Researcher: How does a nanobody grip a helical surface where greasy side chains, which favor burial, lie among polar and charged ones that need water or a partner? The target is a tetratricopeptide repeat protein from Cyanophyceae, possibly just one domain.

Target sequence: MHCLAIIYANQGDVEKAIAFYQQSLELKEKIGDVQGKTATFAMLGQLLAAQGDFDQALNYLQQSLKILQHLRSPDAEIVKEIIAEVEQMDGDRKFARGI

Starting nanobody: QVQLQESGGGLVQAGGSLRLSCAASGNSFRLNVVGWYRQAPGKERELVASIYPLGSTNYADSVKGRFTISRDNAKNTVYLQMNSLKPEDTAVYYCAAGFAFGRSGGGLLESDYAYWGQGTQVTVSS

This is the structural model for those sequences.
């Protein structure tokens, strides 16, 4: 249930929140809820980027983008901007580590 | 950077409604997670509601079903519609903004919010 992920996130347990969103994604996949998947992918992408897992974040954000483009949703532009920000964060992290 | 201005607070009878507004200047809210926090006298500041760039929302249990957060990117404004108000909702309400892609929390922790308004008082009389 999405409410449980929100409850754990509010308690500061982001790892449990991610796990609950991943479980929600599995359910939405099984029941064919395409629109519900876009919100779940975007939320997972945002949480994983906050944890510094930019590769997984981008993977989820690209999946959200693909669905939104198929739906011709104007939210596709917002997701493209989020992806660009995550790519910049990833590049900055890699530059700092290479110094 | 982002400067935030809350409006819409005031005195209202229990059972009534108010709509708070949080207008941004300087930069767009488009990529921000935006949260409403409140602090009652003698209590810690708590998250009331938050909204992410793609419209996903988060609510405290105490306000779920009564409060609705929304955003209007064209007006660079976030709203909190507060219905069925109770005396327990009396507090200073703060608008806060951050990037969900910053460090830990992903917009779920108070420390994820870099920009804060000055607050607006909501008082609910019995």
């Amino acid at each position: 249930m999405h409410c449980l992920a929100i409850i754990y996130a509010n308690q500061g347990d982001v790892e449990k929140a991610i796990a609950f969103y991943q479980q929600s994604l599995e359910l939405k996949e099984k029941i064919g809820d395409v629109q519900g998947k876009t919100a779940t992918f975007a939320m997972l992408g945002q949480l994983l980027a906050a944890q510094g897992d930019f590769d997984q974040a981008l993977n989820y954000l690209q999946q959200s983008l693909k669905i939104l483009q198929h739906l011709r949703s104007p939210d596709a532009e917002i997701v493209k901007e989020i992806i660009a920000e995550v790519e910049q964060m990833d590049g900055d992290r890699k530059f700092a580590r290479g110094i | 950077q982002v400067q935030l201005q809350e409006s819409g607070g005031g005195l209202v009878q229990a059972g009534g409604s108010l709509r708070l507004s949080c207008a941004a200047s300087g930069n767009s809210f488009r990529l921000n997670v935006v949260g409403w926090y409140r602090q009652a006298p003698g209590k810690e500041r708590e998250l009331v509601a938050s909204i992410y760039p793609l419209g996903s929302t988060n609510y405290a249990d105490s306000v779920k079903g009564r409060f609705t957060i929304s955003r209007d990117n064209a007006k660079n404004t976030v709203y909190l519609q507060m219905n069925s108000l109770k005396p327990e909702d009396t507090a200073v309400y703060y608008c806060a903004a951050g990037f969900a892609f910053g460090r830990s929390g992903g917009g779920l922790l108070e420390s994820d919010y870099a920009y804060w308004g000055q607050g607006t008082q909501v008082t609910v009389s019995s």

Modeller: Every structure and binding outcome here comes from computation, with nothing measured. Numbering runs sequentially along each chain, without an antibody scheme. The starting nanobody has no reliably predicted position on the target.

Researcher: Each round makes one swap in the running best, initially that nanobody. What does R30I do in CDR1?

Modeller: It gives a predicted loss. A positive charge becomes a branched hydrocarbon, but neither version docks convincingly, so contacts cannot explain it.

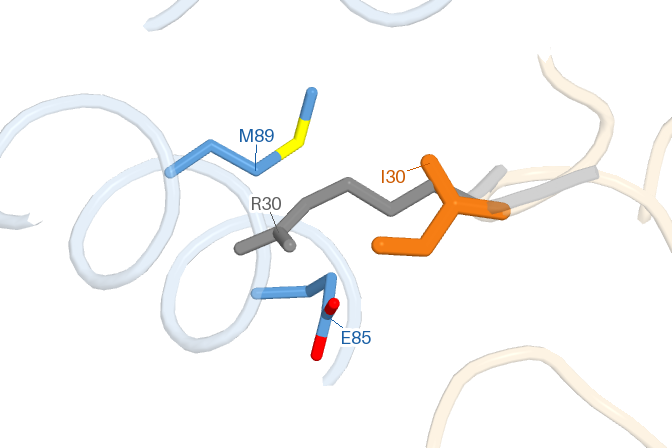
R30I near target E85 and M89, with the old binder overlaid on the new pose, the old side chain gray, the new orange and target residues blue. Only one of the repeated predictions is pictured each time, with dashes for its possible hydrogen bonds; the discussion ignores those that don't recur across predictions.

Researcher: And L31H, next door?

Modeller: That is predicted to bind more weakly. With leucine or the polar histidine ring, the binder's placement stays uncertain.

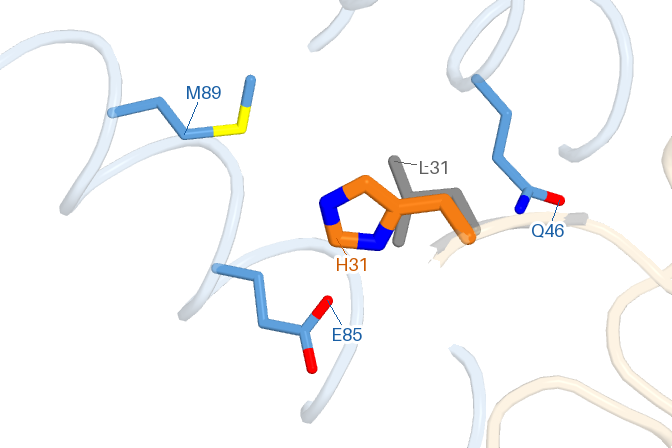
L31H near target Q46, E85 and M89, with the old binder overlaid on the new pose.

Researcher: What about S104D in CDR3?

Modeller: It is predicted to diminish binding. The loop acquires a negative charge, but there is no dependable pose to show what that charge meets.

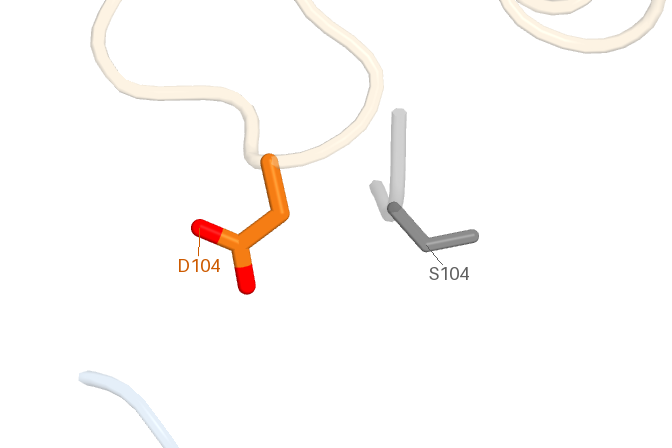
S104D, with the old binder overlaid on the new pose and no target residue close enough to draw.

Researcher: How does L31Y fare?

Modeller: A predicted loss, with the docking still unresolved. Neither ring improves on leucine here, and the starting design remains the running best.

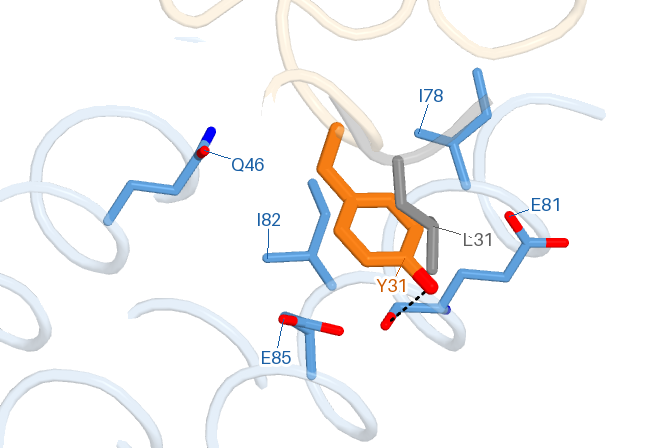
L31Y beside target Q46, I78, E81, I82 and E85.

Researcher: What happens with F99N in CDR3?

Modeller: It brings a large predicted gain and becomes the running best. The binder now adopts a credible pose, although N99 itself makes no consistent target contact. Trading a bulky ring for a small amide may let the loop settle differently, but that is an inference.

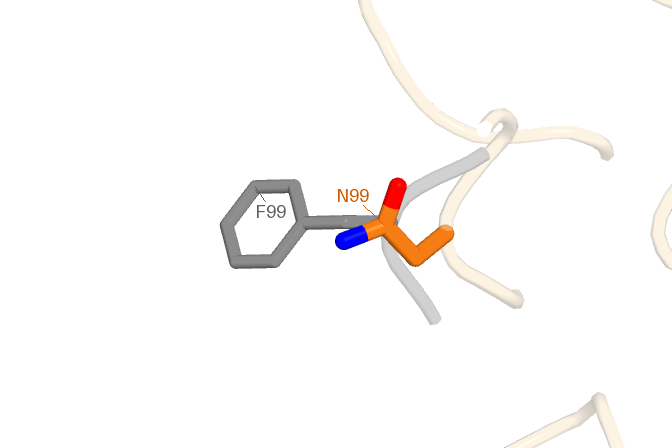
F99N, with no target residue close enough to draw.

Researcher: And P53W in CDR2?

Modeller: This is predicted to bind far more weakly. Proline only grazes target Q46 and I78, and with tryptophan the dependable pose disappears. The large indole may not fit, or the loop may need proline's backbone constraint.

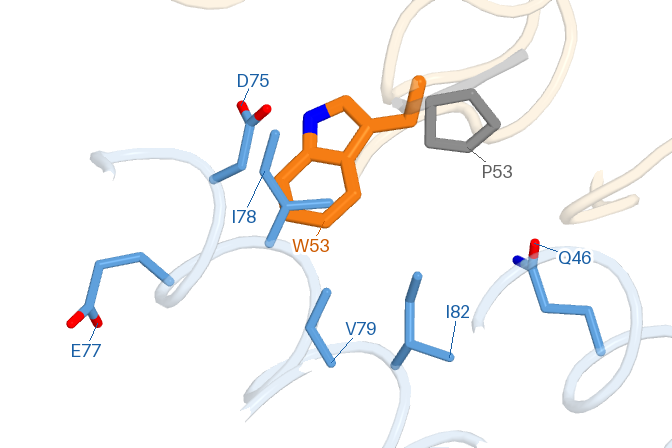
P53W overlaid on the earlier design's pose, near target Q46, D75, I78 and I82.

Researcher: What does A100R do in CDR3?

Modeller: The result is a predicted loss. Alanine lightly touches target Q46, while arginine forms a salt bridge with target E85. Binder L109 gains contact with target N10, but binder L54 leaves target A42. The charge pair may not repay that rearrangement.

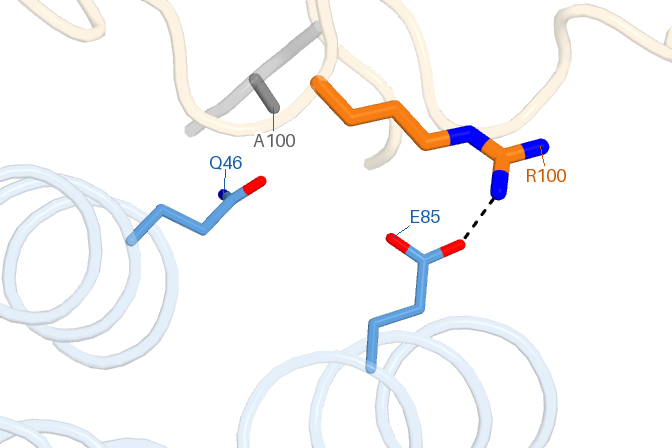
A100R with target Q46 and E85.

Researcher: How about G105I, further along the loop?

Modeller: Predicted binding is essentially unchanged, so glycine stays. Where glycine brushes target L47, isoleucine packs against target I6, A9, M43, Q46 and L47. New contacts appear elsewhere, including a hydrogen bond from the binder's G106 backbone to target N10. However, binder N58 loses target I6, and binder F101 loses target A49 and V86. The changes seem to cancel.

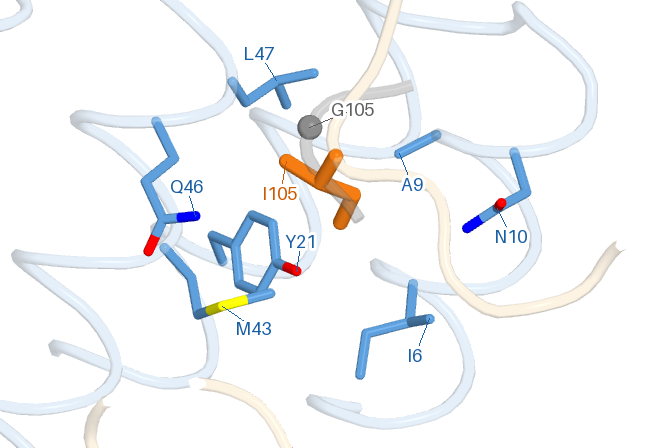
G105I among target I6, A9, M43, Q46 and L47.

Researcher: What comes of F101S?

Modeller: It is predicted to boost binding and is carried forward. Phenylalanine packs against target Q46, A49, I82, E85, V86 and M89, whereas serine only skims that patch. The pose shifts: binder P53 settles against target Q46, binder S56 hydrogen-bonds to the target's A39 backbone, and binder N58 to target Y21. Binder L54 gives up target D75, and S56 releases target H2. The smaller side chain probably lets CDR2 seat better.

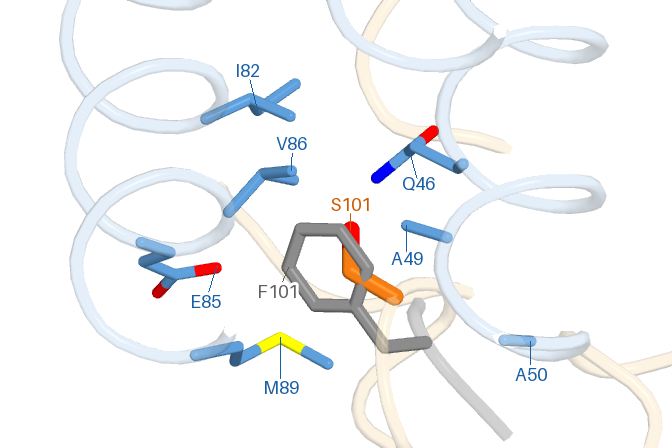
F101S facing target Q46, A49, I82, E85, V86 and M89.

Researcher: And S101M at that same position?

Modeller: Methionine is predicted to bind more weakly. It restores phenylalanine's packing, and the binder's L54 and S56 return to their earlier partners. A backbone hydrogen bond links binder L108 to target N10, but the three CDR2 contacts gained with serine vanish. Both large side chains thus appear to fill this patch at the expense of the overall fit.

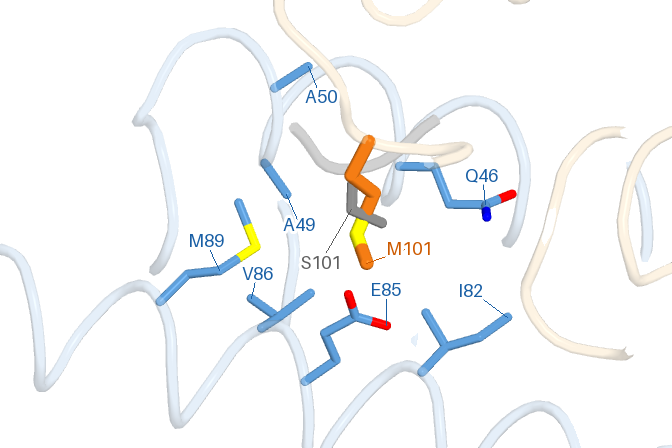
S101M facing target Q46, A49, I82, E85, V86 and M89.

Researcher: Back in CDR1, what does R30L do?

Modeller: It causes a large predicted loss. In the running best, R30 forms a salt bridge with target E81. Leucine cannot, and the binder no longer docks reliably. Together with the earlier isoleucine result, this suggests the position needs its charge.

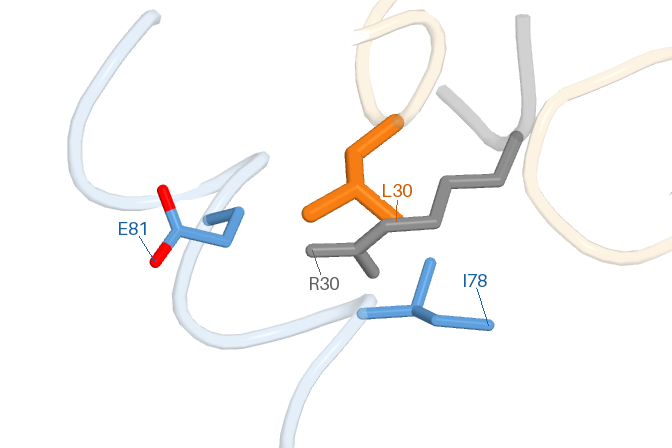
R30L near target I78 and E81.

Researcher: What about G102R in CDR3?

Modeller: That is predicted to bind more tightly, making it the running best. Glycine has only glancing contact with target A49, A50 and M89. Arginine lies against target E85 and M89 and forms a salt bridge with E85, while binder S101 gains a hydrogen bond to target Q46. Its long stem and charged tip plausibly suit a methionine beside a glutamate. Unlike arginine at binder position 100, it reaches E85 with no evident sacrifice elsewhere.

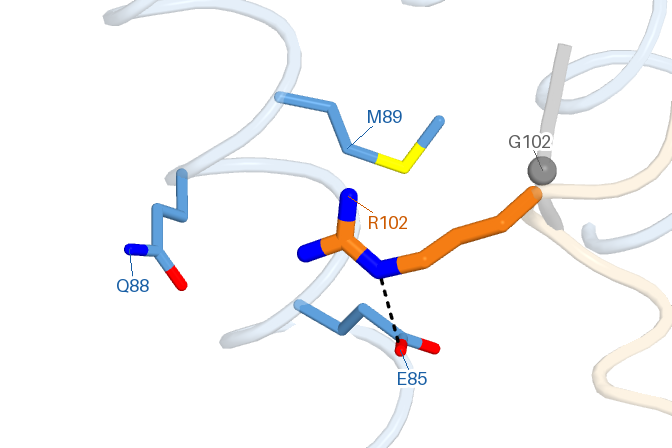
G102R with target E85, Q88 and M89.

Researcher: How does Y52W fare in CDR2?

Modeller: It is predicted to diminish binding. Both rings rest on target M43, and the variant adds a hydrogen bond from the binder's L31 backbone to target Q46. These contacts leave the loss unexplained.

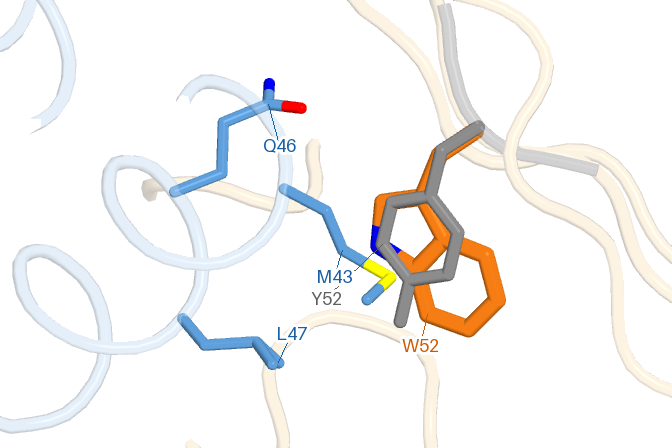
Y52W beside target M43, Q46 and L47.

Researcher: And G105M?

Modeller: A predicted loss. Glycine now grazes target V14, L47 and Q51. Methionine packs on target A9 and V14, and binder L108 picks up target A5, but the three CDR2 contacts that came with F101S disappear. As with isoleucine, added bulk here seems to buy local packing by giving up contacts elsewhere.

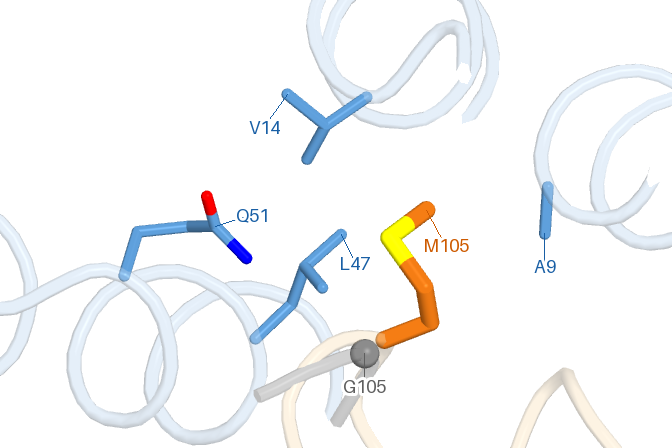
G105M near target A9, V14, L47 and Q51.

Researcher: What does N58H do in CDR2?

Modeller: It leaves predicted binding about level, so asparagine stays. Both residues hydrogen-bond to target Y21. Histidine packs against that tyrosine instead of target I6, apparently an even exchange.

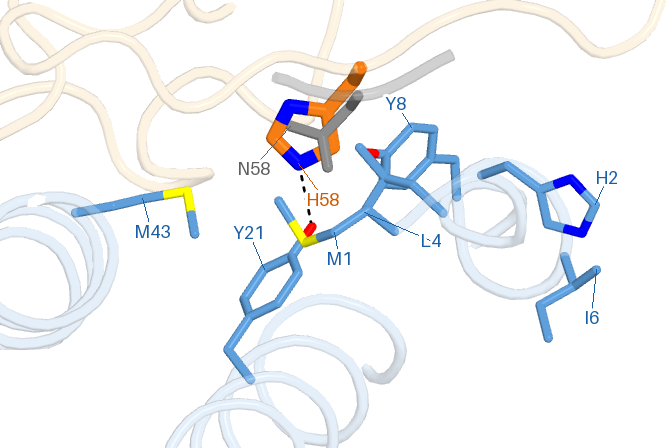
N58H with target I6, Y21 and M43.

Researcher: And T57S beside it?

Modeller: There is no appreciable predicted change, and threonine is kept. Either residue just brushes target H2, so the missing methyl probably matters little. A new hydrogen bond from the binder's L31 backbone to target Q46 brings no evident benefit.

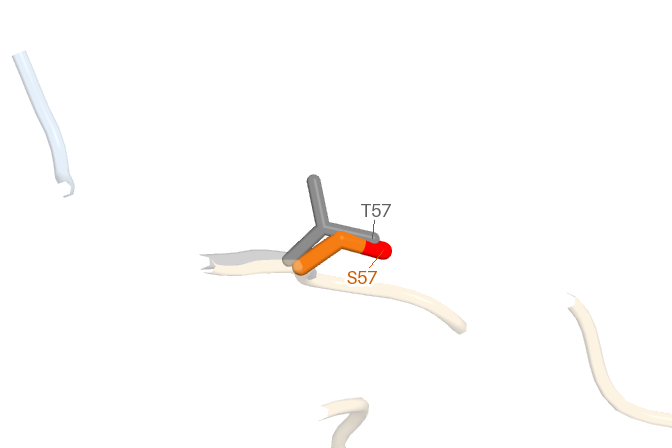
T57S, with no target residue close enough to draw.

Researcher: Which design comes out best overall?

Modeller: F99N/F101S/G102R, which has a confidently modelled interface and a large predicted gain over the start.

Final nanobody: QVQLQESGGGLVQAGGSLRLSCAASGNSFRLNVVGWYRQAPGKERELVASIYPLGSTNYADSVKGRFTISRDNAKNTVYLQMNSLKPEDTAVYYCAAGNASRRSGGGLLESDYAYWGQGTQVTVSS

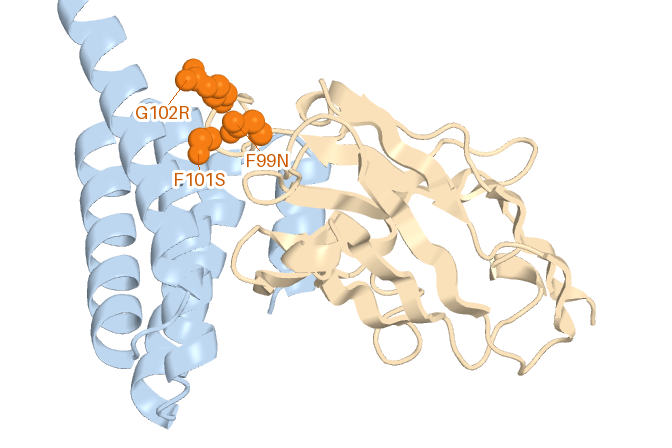
The final complex, with the target pale blue, the binder pale orange and side chains changed from the start as orange spheres.

Researcher: So what does this target want from a binder?

Modeller: The predictions favor arginines at binder positions 30 and 102, paired with target E81 and E85. They favor compact polar residues at binder 99 and 101: in the final model, N99 hydrogen-bonds to target E85, and S101 to target Q46 and, backbone to backbone, A50.

In CDR2 they favor keeping Y52 on target M43, P53 on target Q46, and a hydrogen-bonding partner for target Y21 at position 58. Leucines supply nonpolar packing, with binder L54 on target A39, A42, I78 and V79, binder L108 on target A9, Y21 and L47, and binder L109 on target A9 and V14. Those leucines are never swapped, so their importance is inferred from contacts alone.

The predictions argue against hydrocarbon side chains at binder 30, tryptophan at 52 or 53, arginine at 100, and bulk at 99 or 101, while enlarging 105 offers nothing. Above all, they disfavor extra local packing that pulls CDR2 from its seat.